A binder for this site on a viral ribonuclease H has to suit several kinds of chemistry at once. The surface is mostly loop, with a few helical stretches, and it places prolines and aromatic rings beside polar asparagines and positively charged lysines. Nonpolar groups need covering, while any polar group stripped of water needs a new partner. All structures and outcomes described here were computed, and none was tested in the laboratory.

The target sequence was: MYNIFTDGACRGNPGAASWAFVVYNSSGDEVGHKSGIDGLSTNNAMELEAILSALCHVATNADKYKSVGGVTIHTDSAFCVNVVTQWMDGWQANGWTKKSPGPIKNLEVIKKIHKYWHICGNTVGNVQLAKVAGHSGVRGNERADELCNIALDTMK

The starting design, a 64-residue minibinder, was: SQEEIDFAIKELIKELLKVQKAEKILKKADFGEENQREKRVLEYYLDMVDENISAKIPELEGMQ

Structure prediction before any mutation:
């Protein structure tokens, strides 16, 4: 079973921003990573983008992830865990609306996350999203944070 | 208590509506061409506040 750690970062919030994910095989070795930047975004948007990018990667490599018994995607964002595991299915069923006033923020990214979450579930089977405590010293989470900072440093 | 949670939810909804009024005013505001980045920064800031308040409400509802 593989493990993917995701993170988003922002210099100021809003501000210059980045996202990253890192892939660990069943032995705990880093076997891949990816990152991106945005000149102006928010921390929540980058956390969501990291998860979307991880899901797209899993979907693109579904046969591999199925053959290794699945994948757990890790985030330190309670917001992302709530969106993916508690809110987005209900939002989709109700025409992408929330109970409280006003439109759902980050809706376009969230729609894509919903699509790829279910694609991954249907093609890989064992796909989980887990909360990691922020600043807990978990190696994969620290590596994802490092990749975010490296990406931000490329922006000057 | 349950009464304190209900009051907090009502107050958060009031704040959410104020933020959304500011979002509408900002969307229509003319900042001029040289200040468009500053306008986008403010729009992102209000979106962030809106999203954070919106996320807190169901957390409090789940405590009931």
């Amino acid at each position: 079973m593989y493990n993917i750690f995701t993170d988003g970062a922002c210099r100021g919030n809003p501000g210059a921003a980045s996202w990253a994910f890192v892939v660990y095989n069943s032995s705990g070795d880093e076997v891949g990573h990816k990152s991106g930047i945005d000149g102006l975004s928010t921390n929540n948007a980058m956390e969501l983008e990291a998860i979307l990018s991880a899901l797209c990667h899993v979907a693109t490599n579904a046969d591999k992830y199925k053959s290794v018994g699945g994948v757990t995607i890790h985030t330190d964002s309670a917001f992302c865990v709530n969106v993916v595991t508690q809110w987005m299915d209900g939002w989709q069923a109700n025409g992408w609306t929330k109970k409280s006033p006003g439109p759902i923020k980050n809706l376009e990214v969230i729609k894509k996350i919903h699509k790829y979450w279910h694609i991954c579930g249907n093609t890989v089977g064992n796909v989980q999203l887990a909360k990691v405590a922020g600043h807990s010293g978990v190696r994969g989470n620290e590596r994802a944070d490092e990749l975010c900072n490296i990406a931000l440093d490329t922006m000057k | 208590s349950q009464e304190e949670i209900d009051f907090a939810i009502k107050e958060l909804i009031k704040e959410l509506l104020k933020v959304q009024k500011a979002e509408k005013i900002l969307k229509k505001a003319d900042f001029g061409e040289e200040n468009q980045r500053e306008k986008r920064v403010l729009e992102y800031y209000l979106d962030m506040v809106d999203e954070n308040i919106s996320a807190k409400i169901p957390e409090l509802e789940g405590m009931q």

The binder met the target through two helices, chiefly the second. Each trial was made from, and compared with, the best design so far, called the incumbent.

Trial 1 combined p.Leu16Tyr, p.Glu23Arg and p.Asp47Asn, and predicted binding was far weaker. In the incumbent, Leu16 on the first helix grazed the target's Lys98, Ser100 and Pro101, while Glu23 and Asp47 both formed salt bridges with its Lys105. The variant could not be placed reliably. Reversing one negative charge and removing another beside a lysine may have been costly, but no single swap could be blamed.

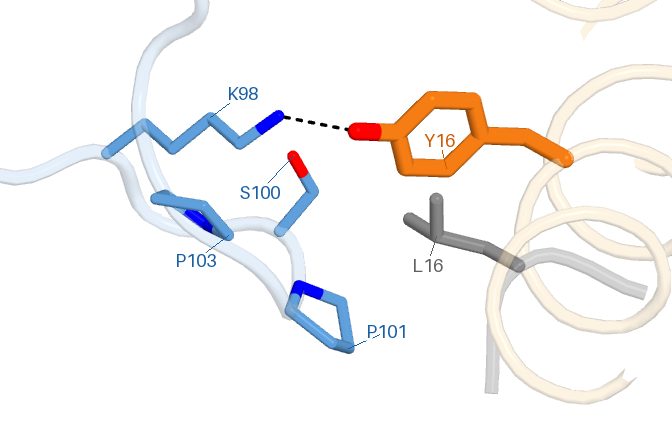
The p.Leu16Tyr swap near target Lys98, Ser100, Pro101 and Pro103, with the old side chain gray, the new one orange and target residues blue. Only one of the repeated predictions is pictured each time, with dashes for its possible hydrogen bonds; the description keeps to bonds found in a majority of the models.

Trial 2 introduced p.Ile13Met, p.Glu23Trp and p.Ala55Pro, which together were expected to reduce affinity sharply. The binder's Ile13 had brushed target Pro101, and its Ala55 had rested against target Phe79 and Trp87. No dependable binding mode emerged. Tryptophan cannot form a salt bridge, and proline, lacking a backbone NH, may have distorted the second helix.

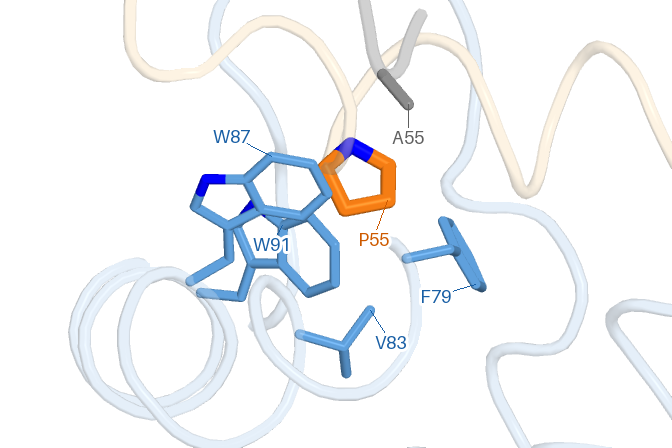
The p.Ala55Pro swap, laid onto the earlier design's pose, with target Phe79, Val83, Trp87 and Trp91.

In trial 3, p.Tyr44Leu made the modelled interaction stronger. Tyr44, on the second helix, had lain against target Pro14, Leu40, Ser41 and Thr42, and leucine kept all but Ser41. The binder's Arg37 now packed against target Leu40, and its Met48 reached Pro14 and Thr42, although its Asn52 lost a hydrogen bond to target Asn44. The smaller aliphatic side chain probably let its neighbours settle onto this largely nonpolar patch. This variant became the incumbent.

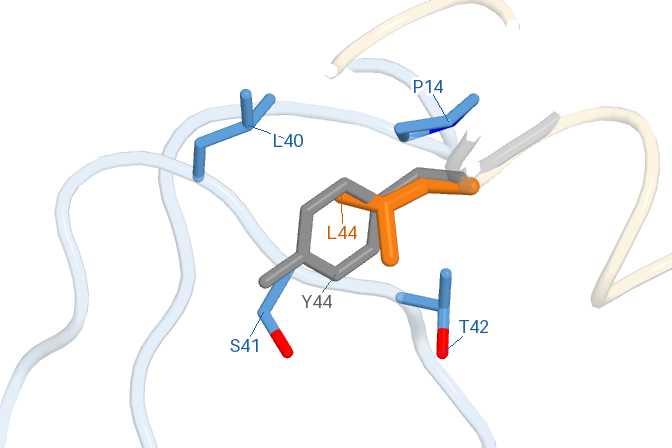
The p.Tyr44Leu swap with target Pro14, Leu40, Ser41 and Thr42.

Trial 4 tested p.Glu61Arg, and the result was far inferior by the score. Glu61, late in the second helix, had no persistent partner, and arginine only skimmed target Lys99. The binder's Asp50 even gained a salt bridge to target Lys98. These contacts did not explain the loss, though repulsion between arginine and the lysine-rich loop was plausible.

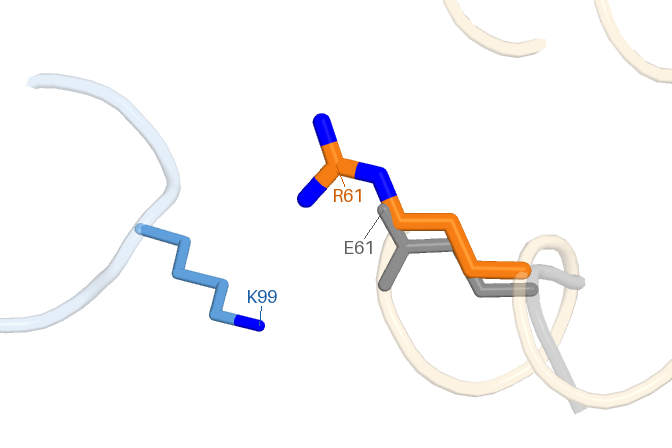
The p.Glu61Arg swap beside target Lys99.

Trial 5 brought together p.Met48Glu, p.Glu51Gln and p.Pro58Gln, all on the second helix, and predicted binding was stronger. Where methionine had simply packed against target Asn13, Pro14 and Thr42, Glu48 formed hydrogen bonds with Asn13, Thr42 and Asn44, and with the backbone of Asn43 and Asn44. A carboxylate is well suited to such a cluster of donors. Gln51 kept its predecessor's contacts with target Phe79, Lys105 and Asn106, but exchanged a hydrogen bond to Asn44 for one to the Lys105 backbone. Gln58 touched target Trp91 as well as Trp87, and removing proline may have steadied the helix.

Elsewhere, the binder's Asn52 regained its bond to target Asn44, Ile57 met Ser100 and Glu59 met Trp87, while Ser54 lost a hydrogen bond to Lys98. The credit could not be divided among the swaps, and all three passed into the new incumbent.

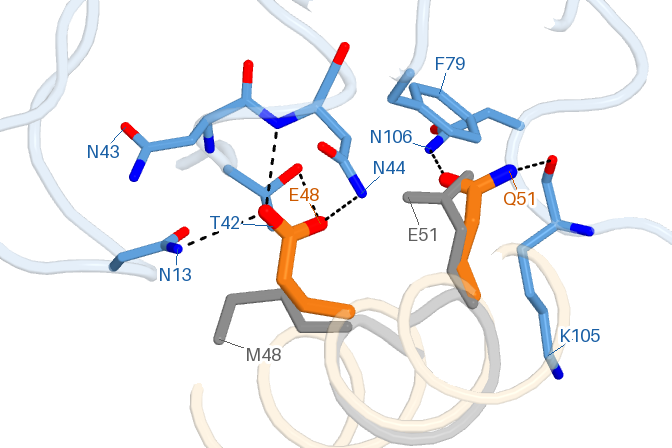
The p.Met48Glu and p.Glu51Gln swaps with target Asn13, Thr42, Asn43, Asn44, Phe79, Lys105 and Asn106.

With p.Tyr45Val in trial 6, the modelled interaction stayed about the same. Valine covered target Pro14 as tyrosine had, although the binder's Glu48 no longer packed against Asn13. An aromatic ring seemed unnecessary here, but the incumbent kept it.

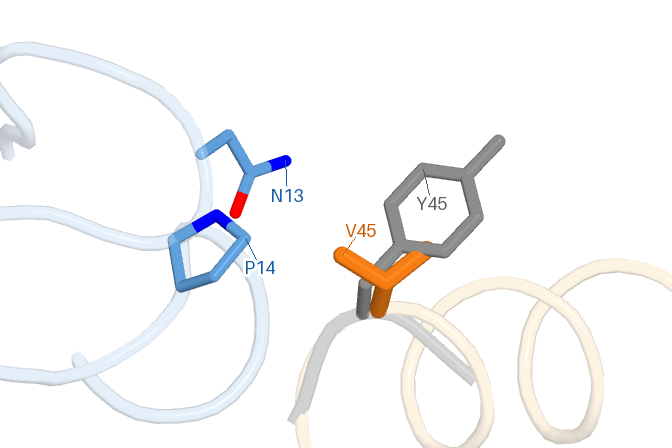
The p.Tyr45Val swap with target Asn13 and Pro14.

Trial 7, p.Glu59Ile, left predicted binding essentially unchanged. Both side chains leaned on target Trp87, so a more hydrophobic partner for that ring brought no evident benefit and was not adopted.

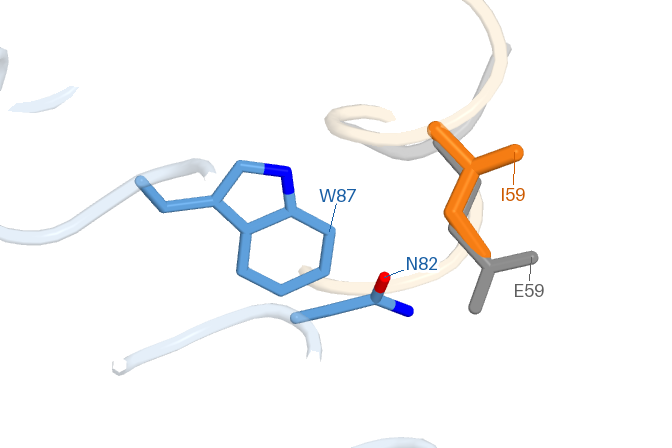
The p.Glu59Ile swap with target Asn82 and Trp87.

Trial 8 joined p.Glu23Lys, p.Gln51His and p.Ser54Leu, and the modelled interaction became much weaker. The incumbent's Glu23 and Gln51 had both engaged target Lys105, and its Ser54 had sat against Lys98. The variant had no trustworthy pose. Charge repulsion at position 23, a ring unable to copy glutamine's bonds at 51, or crowding at 54 could each have contributed.

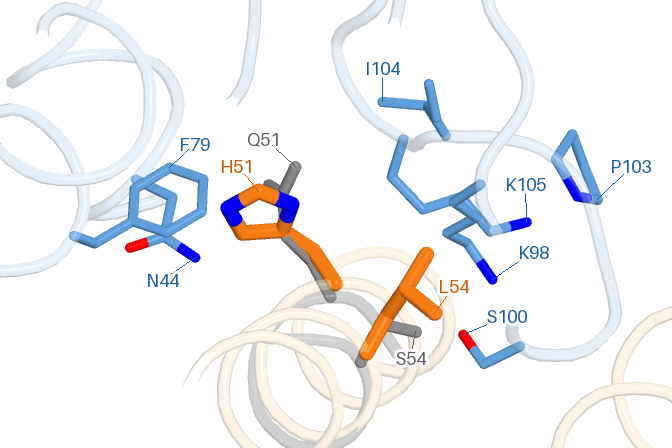
The p.Gln51His and p.Ser54Leu swaps, laid onto the earlier design's pose, with target residues including Asn44, Phe79, Lys98 and Lys105.

In trial 9, p.Glu59Asp was comparable by the score. Shorter by one methylene, aspartate only grazed target Asn82 and Trp87, suggesting that glutamate's packing on the tryptophan contributed little. The incumbent stood.

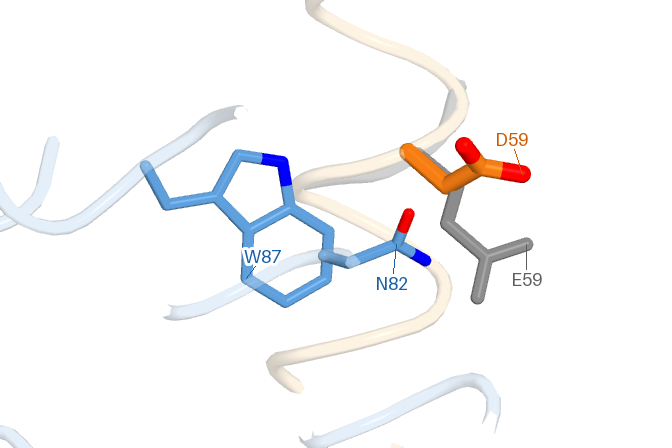
The p.Glu59Asp swap with target Asn82 and Trp87.

Trial 10 restored a starting residue with p.Gln51Glu, and predicted affinity hardly moved. Glutamate again bonded to target Asn44 and Asn106 and packed against Phe79 and Lys105, without glutamine's backbone bond. Meanwhile the binder's Glu48 lost a hydrogen bond to Asn44 and its packing on Asn13. Acid and amide appeared interchangeable, so Gln51, although retained, was unlikely to explain the gain in trial 5 by itself.

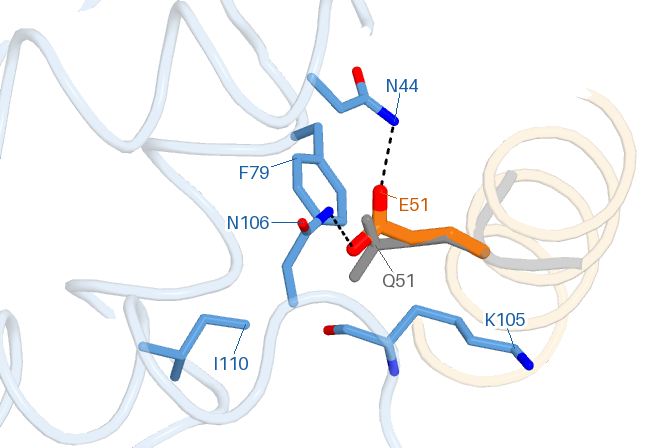
The p.Gln51Glu swap with target Asn44, Phe79, Lys105, Asn106 and Ile110.

Trial 11 made p.Asp47Asn alone, with no appreciable change in predicted binding. Asparagine still packed against target Lys105 and replaced the salt bridge with a hydrogen bond. A neutral polar partner apparently sufficed, which cast suspicion on the other swaps of trial 1, or on their combination with this one. Asp47 stayed.

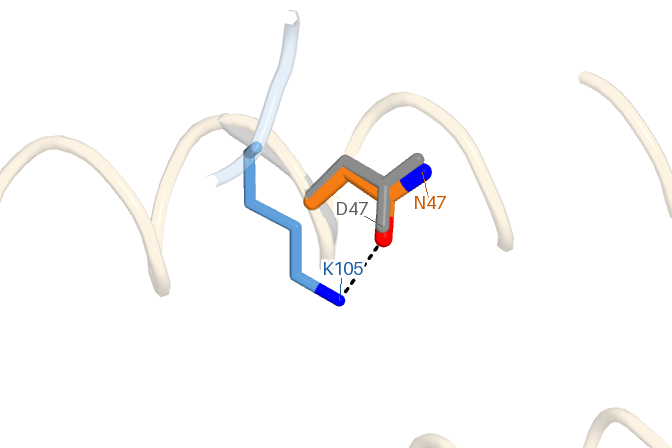
The p.Asp47Asn swap beside target Lys105.

In trial 12, p.Arg37Asn was expected neither to enhance nor to reduce affinity. Arg37, early in the second helix, had packed against target Leu40, whereas the shorter asparagine made no lasting contact. That packing seemed dispensable, and the incumbent was unchanged.

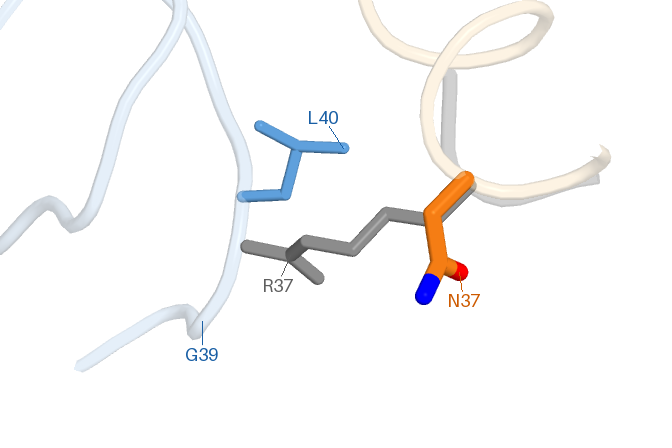
The p.Arg37Asn swap with target Gly39 and Leu40.

Trial 13, p.Glu59Gln, was level with the incumbent by the score and did not replace it. Glutamine lay against target Trp87 as glutamate had. Taken with the isoleucine and aspartate variants, this suggested that neither charge nor exact shape mattered much here.

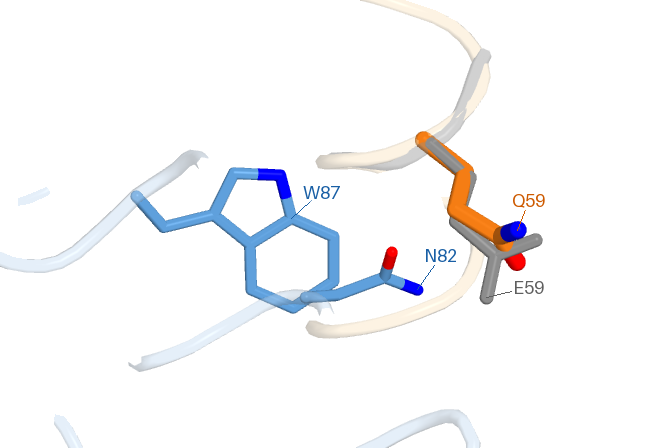
The p.Glu59Gln swap with target Asn82 and Trp87.

After p.Glu23Asp in trial 14, the modelled interaction was about as strong as before. Aspartate lost steady contact with the target, including the salt bridge to Lys105. The binder's Asp50 also lost its bridge to that lysine, and Gln20 its packing on target Pro101. Losing the Glu23 bridge was therefore probably not enough to explain trials 1, 2 and 8, although aspartate did preserve the negative charge. Glu23 was kept.

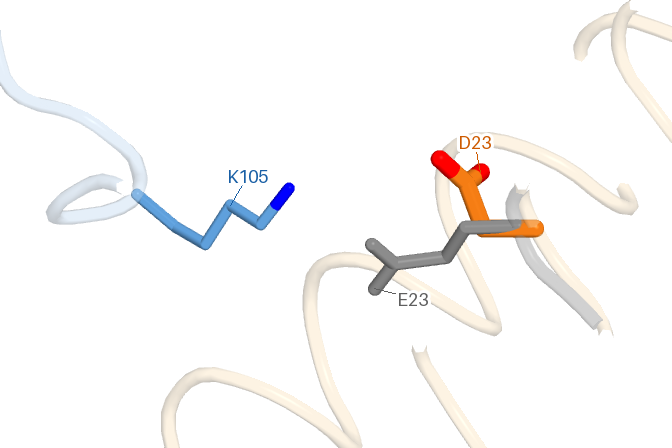
The p.Glu23Asp swap near target Lys105.

Trial 15 tried p.Glu48Ser, and predicted binding held roughly steady. Of glutamate's network with target Asn13, Thr42, Asn43 and Asn44, serine retained only a hydrogen bond to Asn13. The contacts did not explain this tolerance, though the extra bonds may have done little more than repay the cost of taking a carboxylate out of water. Glu48 remained in the incumbent.

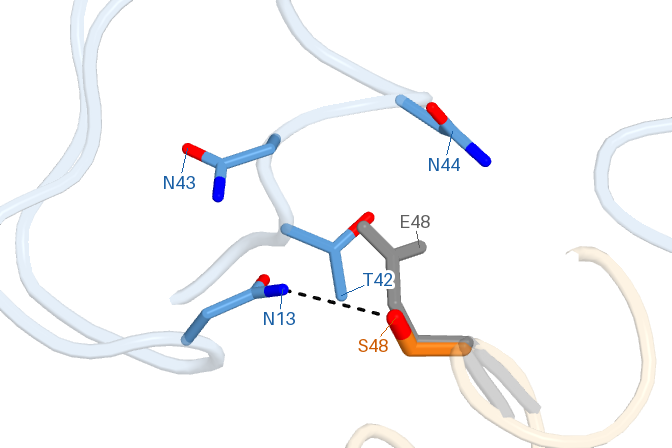
The p.Glu48Ser swap with target Asn13, Thr42, Asn43 and Asn44.

Trial 16 combined p.Glu23Asn, p.Ser54Pro and p.Glu59Ala, a set expected to reduce affinity greatly. Asn23 only brushed target Lys105, Pro54 left Lys98 and grazed Ser100, and Ala59 lost Trp87. The binder's Ile13 came away from target Pro101 and Ala55 from Phe79, Asp50 switched its salt bridge from Lys105 to Lys98, and Gln58 gained a hydrogen bond to Trp87. These scattered shifts would fit a helix distorted by proline, but that swap was never isolated.

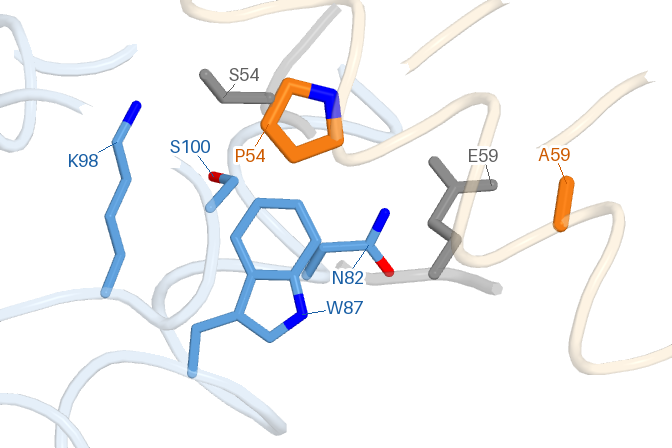
The p.Ser54Pro and p.Glu59Ala swaps with target Asn82, Trp87, Lys98 and Ser100.

The best design overall was the one from trial 5, carrying p.Tyr44Leu, p.Met48Glu, p.Glu51Gln and p.Pro58Gln. Its interface was modelled with confidence, and its predicted binding was far stronger than that of the starting design.

Its sequence was: SQEEIDFAIKELIKELLKVQKAEKILKKADFGEENQREKRVLELYLDEVDQNISAKIQELEGMQ

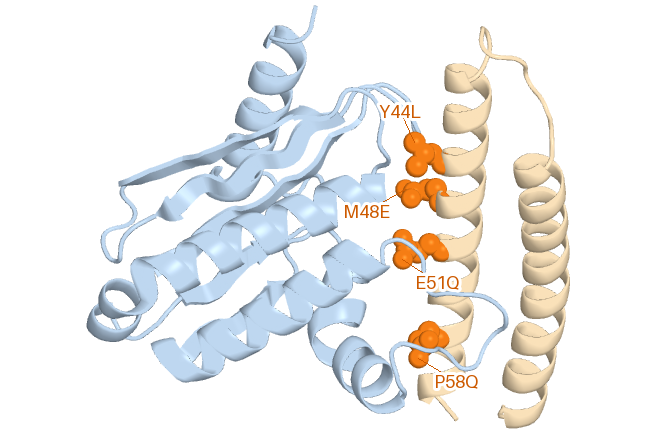
The final complex, with the target pale blue, the binder pale orange and the side chains that differ from the start as orange spheres.

The predictions favored a binder whose second helix carried most of the interface. Against the target's Pro14, Leu40 and Thr42, they preferred leucine to tyrosine at binder position 44, the only swap that helped on its own. They accepted glutamate or serine at 48, facing the target's asparagines, and glutamine or glutamate at 51, against Phe79 and Lys105. The best design also set Ala55 and Gln58 against the target's aromatic rings, covered Pro101 with its first helix, and offered Lys105 acidic partners at 23, 47 and 50, though not every salt bridge was needed. Binder positions 37, 45 and 59 tolerated the single swaps tried. The clearest thing to avoid was arginine at 61, near target Lys99. With less certainty, because these changes came only in combinations, the predictions also disfavored proline at 54 or 55 and basic or bulky residues at 23.